# Design review: a minibinder for phosphoenolpyruvate guanylyltransferase

The target is phosphoenolpyruvate guanylyltransferase from a Dehalococcoidia bacterium.

Target sequence: MRDTRTVGVVPMKPLAQAKSRLSANLDERQREALGGNLLRRVLRALIGPAPGLSEHGVLDEVWVVGGDEQVERIASEERAQWHPDEWSGVNETLDGSFERIFGSGHAAMFVPGDLPFLKPRDVHGFVAASGHLKNVTLAPSRQGGGTNGILLVPGLSHTFKVQLGADSFNRHLTQASSTGISVAIYYSMGLALDLDTFDDLRAYEYMEPGLIESLTDGMYRLGG

Starting binder sequence: MFRDFFLDPFERILELIAENLDDDTKEKLEDLFRDFDDDDGPDELTFPLDLNGNSFHIVISRGL

Structure prediction before any mutation:
């Protein structure tokens, strides 16, 4: 039985600087809209009920940490809490945020703000995979190099450090195995498919026709 | 496209996981993934494993 509360954390950069790897194909306004709409999709998945599974979201709180005024506005509109980023990099931001969450006796969960297909079912499954009997739950990216979900149980004397960046899934696994931390690994389409490059956008458009237009508020269409 | 974007990349993820597994556990995981990949496979696969004395489990979900 799960008694431990869980707080989700979505670290964000300013939308004005969003998705620079798309700059060859999308202008600044299009990337800004895309980043904002991705964040909205993620927040709705984190906060929304999972039909047939839960009448309420499985997370007790959702924090958006960092970004600019647009990020703060989106967080408020989607009923997430916004927090300023008081740290000097995403790993430091997550470690610092997690420490505060653990101080309240809650489990802490990381999800990035760029998962276009994330649904409440994925969040429910990811939290359920933890069962809070595993010290850490990890969700790898589909390319195998990254980590799109980390859930840590509260009150651990162990030092599991967030190591996002290149090859992070393997580094998280290696850290867990070398330190005796119990692990669950959760793989689903909603958690595996982050959006980073224009190739991602084109591939995902086949999965959801109209995706690019939706994410850019109508400012971009394939074929034009 | 589902197989290209979801199942084939998971095979690479299995290779990364397998770098941390003994040979017997690796074989079991590969067998279970083969069953999951079948048309009549389950919506979700759970596979327990032991990594150098550490308890792990893997959950693969089609999202249903």
């Amino acid at each position: 039985m799960r008694d431990t509360r869980t707080v989700g954390v979505v670290p964000m950069k300013p939308l004005a600087q969003a998705k620079s790897r798309l700059s060859a194909n999308l202008d600044e306004r299009q990337r800004e809209a895309l980043g904002g709409n991705l964040l909205r999709r993620v927040l709705r998945a984190l906060i929304g009920p999972a039909p047939g599974l839960s009448e309420h979201g499985v997370l007790d709180e959702v924090w958006v940490v960092g970004g600019d005024e647009q990020v703060e506005r989106i967080a408020s509109e989607e009923r997430a809490q916004w927090h300023p980023d008081e740290w000097s990099g995403v790993n430091e931001t997550l470690d610092g945020s997690f420490e505060r969450i653990f101080g309240s006796g809650h489990a802490a969960m990381f999800v990035p703000g760029d998962l276009p297909f994330l649904k409440p079912r994925d969040v429910h499954g990811f939290v359920a995979a933890s069962g809070h009997l595993k010290n850490v739950t990890l969700a790898p990216s589909r390319q195998g190099g990254g980590t799109n979900g980390i859930l840590l149980v509260p009150g651990l004397s162990h030092t599991f450090k967030v190591q996002l960046g290149a090859d992070s899934f393997n580094r998280h696994l290696t850290q867990a195995s070398s330190t005796g931390i119990s692990v669950a690994i959760y793989y689903s389409m909603g958690l595996a498919l982050d959006l980073d490059t224009f190739d991602d956008l084109r591939a995902y458009e086949y999965m959801e026709p109209g995706l690019i237009e939706s994410l850019t508020d109508g400012m971009y269409r394939l074929g034009g | 496209m589902f197989r290209d974007f979801f199942l084939d990349p998971f095979e690479r993820i299995l290779e990364l996981i397998a770098e941390n597994l003994d040979d017997d556990t690796k074989e079991k995981l590969e067998d279970l993934f083969r069953d999951f990949d079948d048309d009549d496979g389950p919506d979700e696969l759970t596979f327990p494993l032991d990594l150098n004395g550490n308890s792990f489990h893997i959950v693969i979900s089609r999202g249903l």

All structures and outcomes described here are computational predictions, not measurements.

1. With F2W+F6L+E19R+V59I in place, the binder is predicted to bind about as well as the starting sequence, which remains the working design. In the binder's first helix, Trp2 only grazes target Met189, while Leu6 keeps the contacts of Phe6. Loop position 19 stays free of the target. On the binder's second strand, Ile59 reaches target Ala129 but loses contact with Tyr186 and a backbone hydrogen bond to Tyr187. Gains and losses may cancel.

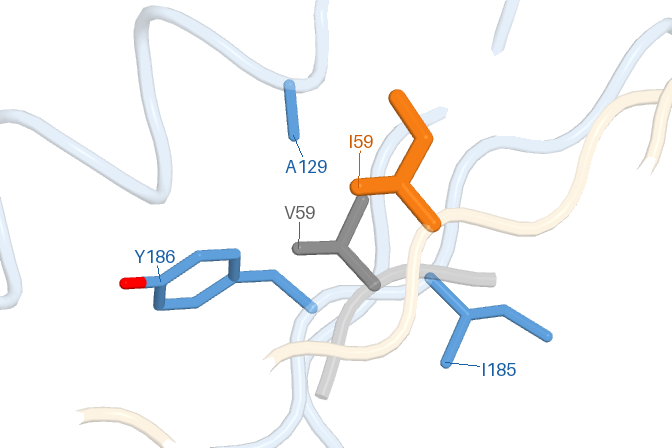
V59I is shown with the old side chain in gray, the new one in orange, and target Ala129, Ile185 and Tyr186 in blue. Dashes in these pictures mark polar contacts in a single prediction; only those that persist from model to model count as bonds in the text.

2. The candidate bearing E19N is expected to engage the target about as tightly as the working design, and is set aside. Neither glutamate nor asparagine makes a lasting target contact from this loop, which probably explains why removing the charge matters little.

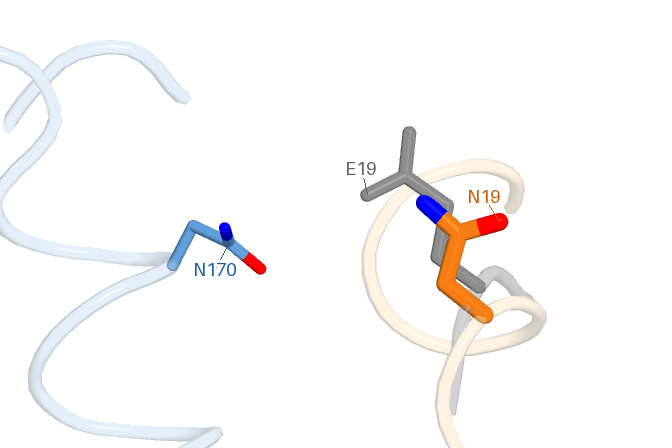
E19N is shown with target Asn170.

3. R12L is modelled as an affinity-neutral mutation and is not kept. In the first helix, binder Arg12 only brushes target Gln143, whereas leucine lies against Pro140 and Tyr187. The binder also shifts, and its Phe6 loses the backbone hydrogen bond to target Tyr187, so the new nonpolar contact may be paid for elsewhere.

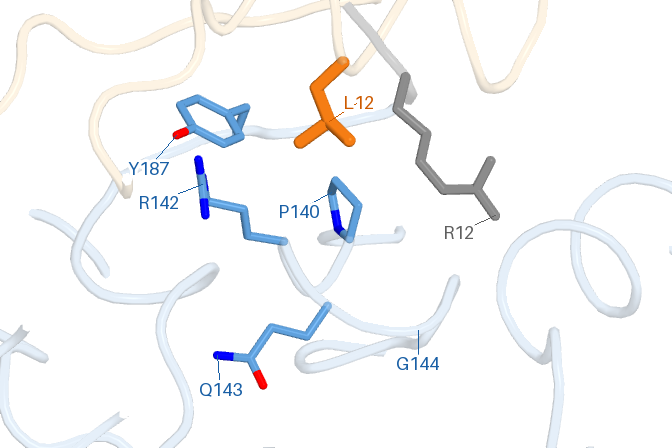
R12L is shown with target Pro140, Gln143 and Tyr187.

4. With P9N, predicted binding is about the same, and the working design stands. Asparagine rests against target Arg142 just as proline does, suggesting that this first-helix contact does not require the proline ring.

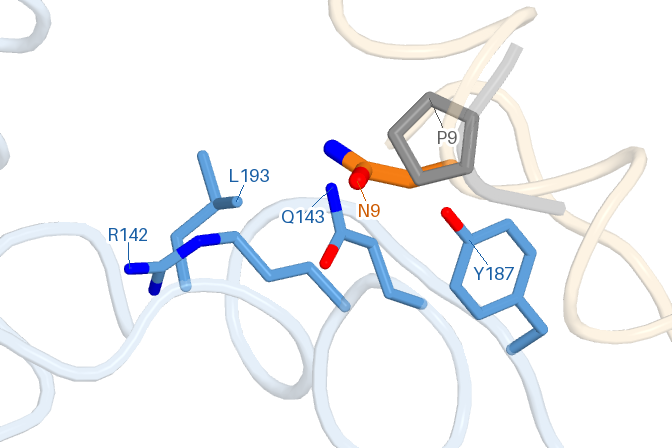
P9N is shown with target Arg142, Gln143, Tyr187 and Leu193.

5. The H57D candidate is computed to bind about as tightly as the working design and is not adopted. On the second strand, aspartate keeps histidine's backbone hydrogen bonds with target Val183 and Ile185 and adds a salt bridge to Lys134. The charge pair may only repay the cost of taking water away from the carboxylate.

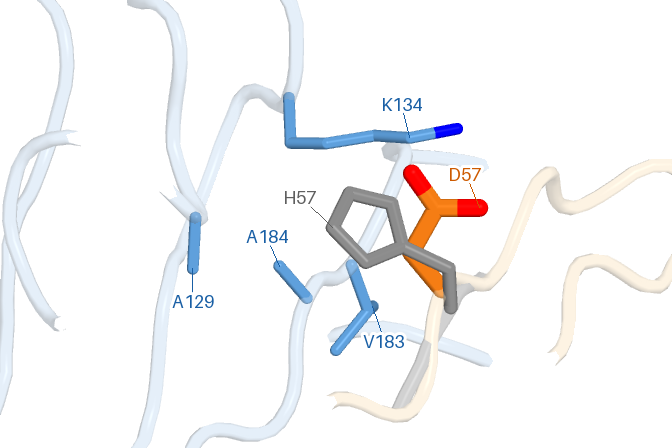
H57D is shown with target Ala129, Lys134, Val183 and Ala184.

6. H57N is predicted to be affinity-neutral, so histidine stays. Asparagine preserves the strand pairing and the contact with target Ala184, leaves Lys134, and hydrogen-bonds to the backbone of Ala129. This looks like an even exchange.

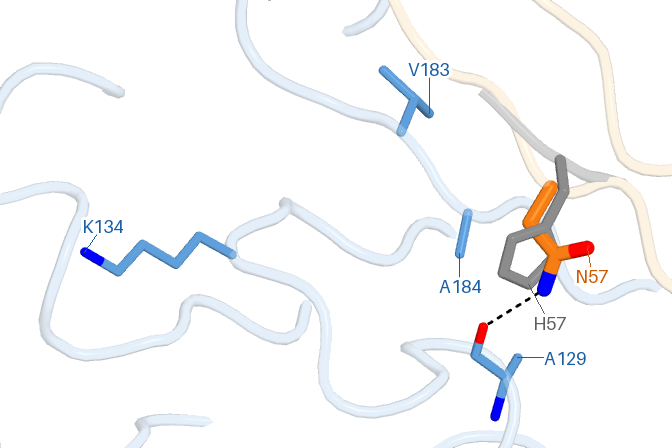
H57N is shown with target Ala129, Lys134, Val183 and Ala184.

7. With L16F in place, modelled binding is essentially unchanged, and the mutation is dropped. Binder Leu16, in the first helix, skims target Gly144, while the larger ring reaches Leu173. Binder Phe56 loses its own contact with that leucine, so one hydrophobic contact may simply replace another.

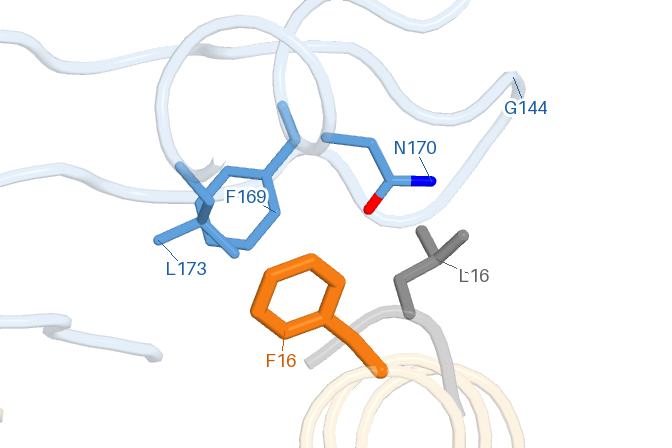
L16F is shown with target Gly144, Phe169, Asn170 and Leu173.

8. The binder bearing N20Y is expected to hold the target about as tightly as the working design, which is retained. Binder Asn20 sits in a loop with no stable partner on the target, and tyrosine only grazes target Thr174. Contacts along the first helix rearrange without apparent net benefit.

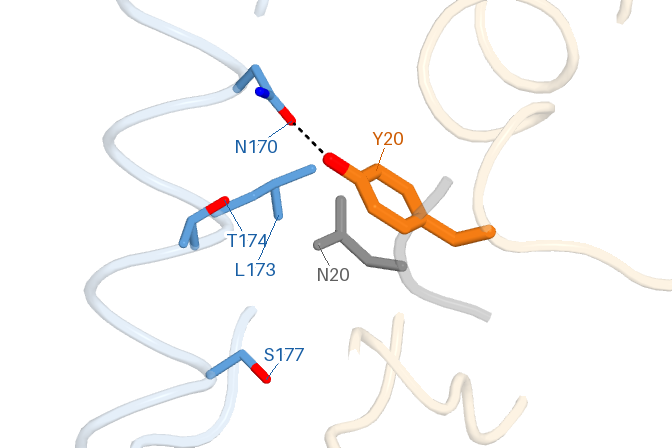
N20Y is shown with target Asn170, Leu173, Thr174 and Ser177.

9. L64M is neutral for computed affinity and is not carried forward. At the binder's C-terminus, leucine and methionine both make only glancing contact with target Arg121, probably too little for the choice to matter.

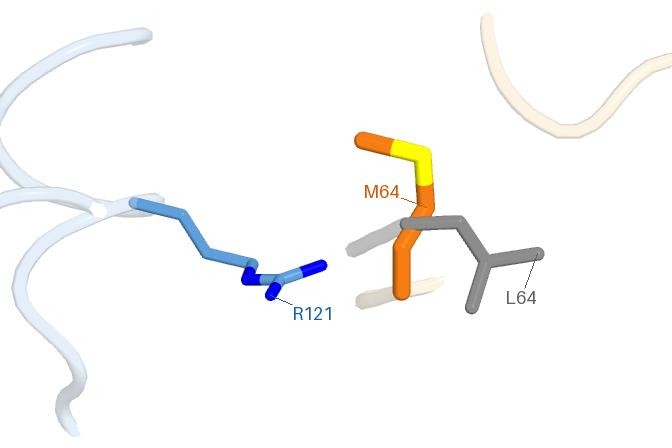
L64M is shown with target Arg121.

10. With F6M+L51Y+N54L+I58A, the binder is predicted to bind worse, and the working design stands. The candidate cannot be placed reliably on the target, so only the old contacts offer clues. Binder Phe6 lies against target Tyr187, Ser188 and Met189, and binder Leu51, on the first strand, brushes target Ser177. Binder Asn54 hydrogen-bonds to the backbone of target Ala176 and Ser177, which a leucine side chain cannot do. Binder Ile58 covers target Ile185, which alanine might not reach. No single mutation can be blamed.

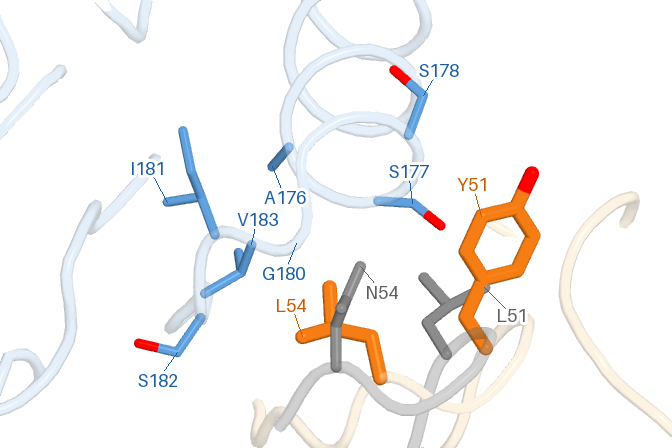
N54L and L51Y are shown with target Ala176, Ser177, Gly180 and Val183.

11. The L64F candidate is modelled as binding about as tightly as the working design and is set aside. The terminal residue trades a marginal contact with target Arg121 for an equally marginal one with Met189, apparently finding nowhere to bury its ring.

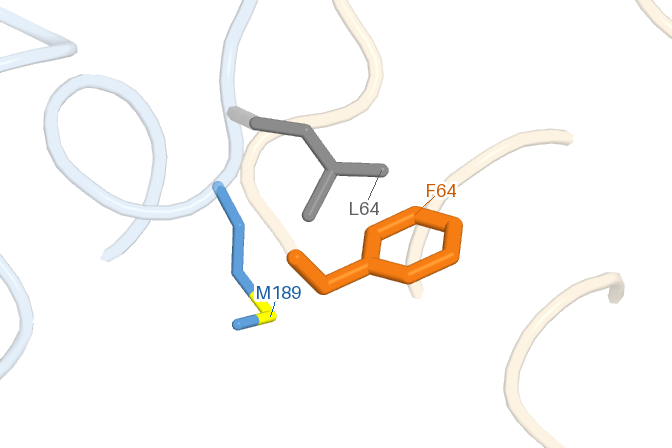
L64F is shown with target Met189, with the old binder laid onto the new pose.

12. H57K is predicted to enhance affinity, and this candidate becomes the working design. Lysine keeps the backbone pairing with target Val183 and Ile185 and the contact with Ala184. It leaves target Lys134 and both hydrogen-bonds to the backbone of Ala129 and lies against that residue. Asparagine makes a similar bond without benefit, so the added packing from lysine's long aliphatic chain may be the difference.

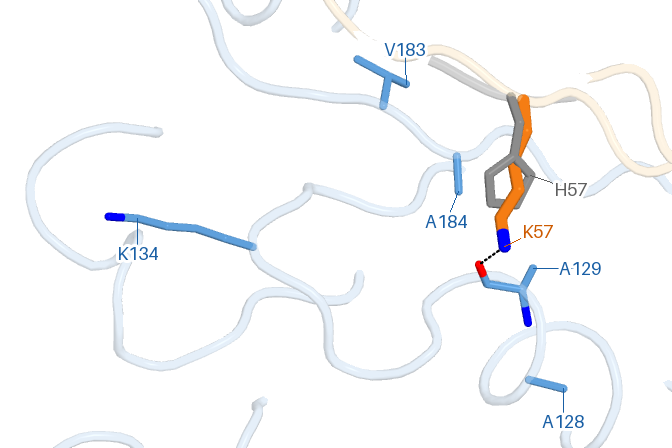
H57K is shown with target Ala129, Lys134, Val183 and Ala184.

13. With S55N added, expected binding is about the same, and serine is retained. Both residues pair with target Val183 through the backbone of the binder's second strand, an interaction that need not depend on the side chain.

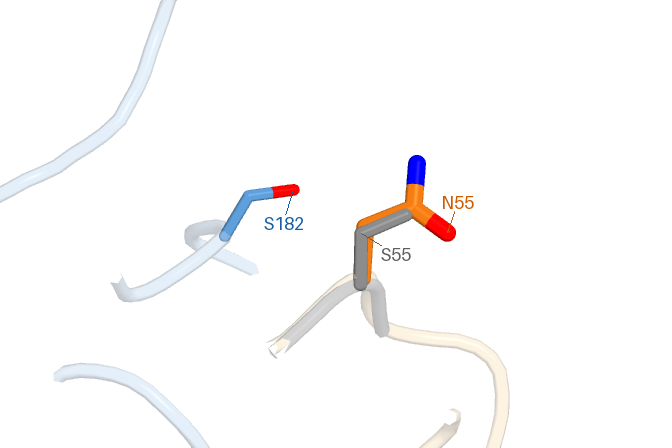
S55N is shown with target Ser182.

14. The binder bearing F10Y is predicted to engage the target less tightly than the working design and is rejected. Binder Phe10, in the first helix, sits against target Tyr187, whereas tyrosine finds no lasting contact. The binder shifts, and its Phe6 loses both packing and a backbone hydrogen bond with target Tyr187. The added hydroxyl may be hard to accommodate in this close, largely nonpolar setting.

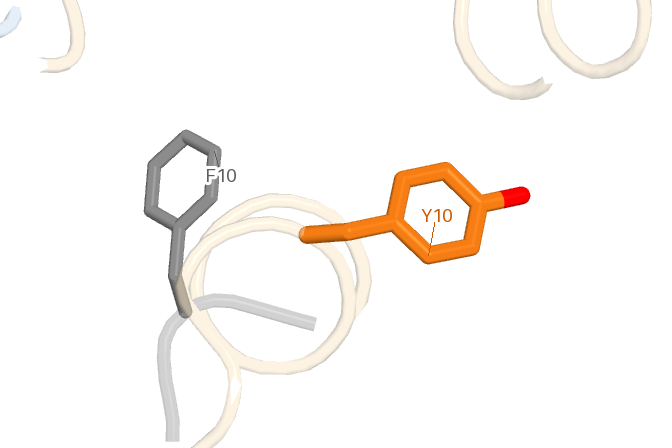
F10Y is shown with the old binder laid onto the new pose and no target residue near enough to draw.

15. R12M reduces computed affinity and is not kept. Methionine replaces arginine's light touch on target Gln143 with packing against Pro140, and binder Asp8 gains a salt bridge to target Arg142. However, binder Phe5, Phe6 and Phe10 lose contact with target Ala203, Ser188 and Tyr187, respectively. Loosening these aromatic residues may outweigh the gains.

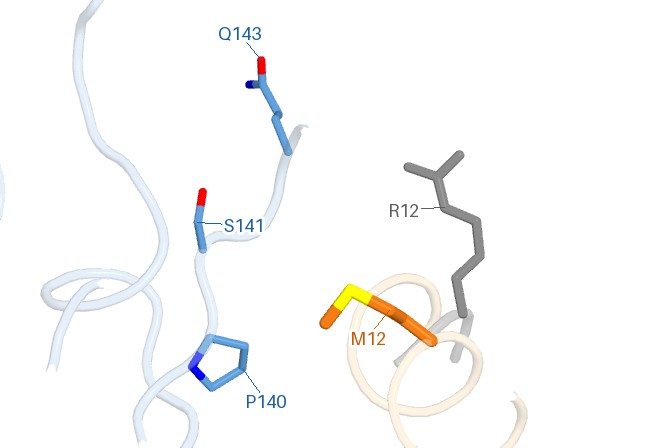
R12M is shown with target Pro140, Ser141 and Gln143.

16. With D8E+R12M+L16Y+K57F in place, the binder is predicted to bind far better, and all four mutations enter the working design. In the first helix, Glu8 and Met12 make no persistent target contact. Binder Tyr16, where leucine only skims target Gly144, hydrogen-bonds to target Asp167 and lies against it and Asn170. Binder Phe57 gives up lysine's contacts with target Ala129 but keeps the strand pairing and the contact with Ala184. Binder Phe5 also gains target Leu193 and Tyr204, although binder Ile13 and Ile17 shed some contacts.

Since L16F alone is neutral and R12M alone is unfavorable in the predictions, the tyrosine hydroxyl and the nonpolar ring at position 57 are plausible contributors. Neither is tested alone, so the gain belongs to the combination.

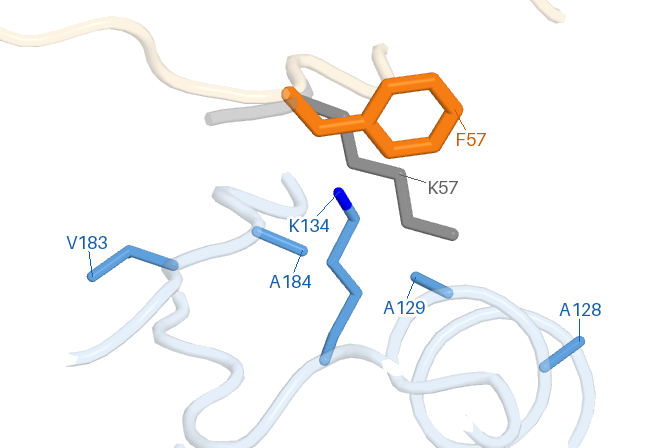
K57F is shown with target Ala129, Lys134, Val183 and Ala184.

17. The F56Y candidate is expected to engage the target more tightly than the working design, and replaces it. On the second strand, tyrosine covers the same hydrophobic patch as phenylalanine, formed by target Leu173, Val183 and Ile185. Further along, binder Ser61 picks up contact with target Tyr186. The hydroxyl shows no hydrogen bond to the target, so the local contacts do not explain the gain.

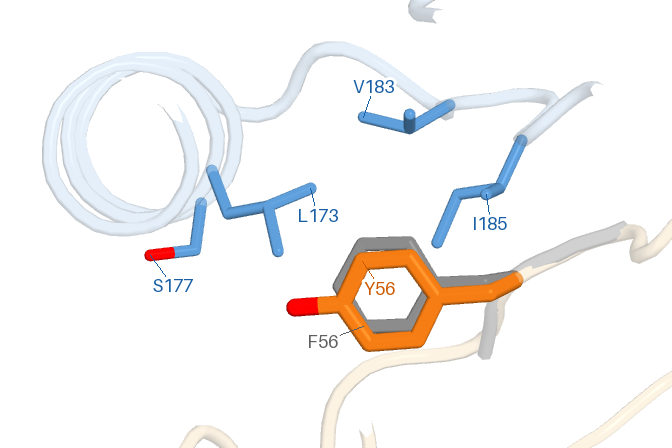
F56Y is shown with target Leu173, Ser177, Val183 and Ile185.

18. P9K+I17R+Y56Q+V59L is predicted to reduce affinity greatly and is discarded. No dependable bound arrangement emerges, leaving the causes to inference. Lysine replaces a proline that touches target Arg142, possibly bringing like charges together. Arginine puts a charge where binder Ile17 meets target Phe169 and Leu173, and glutamine removes the ring over target Leu173, Val183 and Ile185. Leucine favors strands less than binder Val59, which pairs with target Ile185 and Tyr187. These effects cannot be separated.

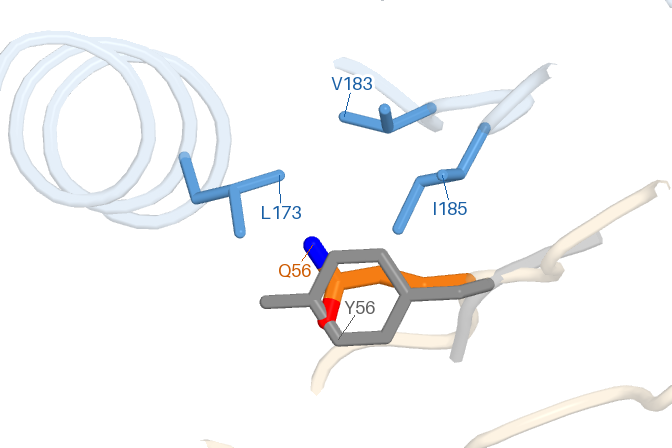
Y56Q is shown with target Leu173, Val183 and Ile185, with the candidate laid onto the earlier design's pose.

The best design overall is candidate 17. It carries D8E+R12M+L16Y+F56Y+H57F relative to the start and is predicted to bind far better, with a confidently modelled interface.

Final binder sequence: MFRDFFLEPFEMILEYIAENLDDDTKEKLEDLFRDFDDDDGPDELTFPLDLNGNSYFIVISRGL

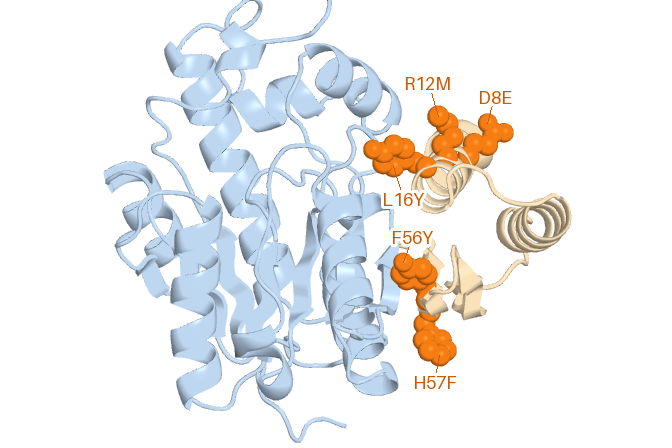
The whole final complex is shown with the target in pale blue, the binder in pale orange, and side chains that differ from the start as orange spheres.

The predictions favor a binder that pairs a strand with target residues Val183 to Tyr187 and lays a hydrophobic helix face alongside. Binder positions 57, 59 and 61 supply the backbone pairing, and Ile58 covers target Ile185. Position 56 favors an aromatic ring over target Leu173, Val183 and Ile185, with tyrosine ahead of phenylalanine. Position 57 appears to reward nonpolar reach: lysine helps alone, and the final phenylalanine meets target Leu133 and Ala184, while short polar residues add nothing.

On the helix, the favored design sets Phe5 against target Arg142, Leu193, Tyr204 and Met207, and Phe6 and Phe10 against target Tyr187. Binder Ile13 and Ile17 provide aliphatic cover for target Pro140, Phe169 and Leu173. Binder Tyr16 offers a ring and a hydrogen bond to target Asp167, though its support comes only from a combination.

The predictions argue against tyrosine at binder position 10 and against R12M on its own. Less certainly, because the evidence comes from grouped mutations, they discourage charged or strongly polar replacements at positions 17 and 56, and trimming Ile58. The substitutions tried at loop positions 19, 20 and 64 make little difference, and an added salt bridge or hydrogen bond does not by itself ensure better predicted binding.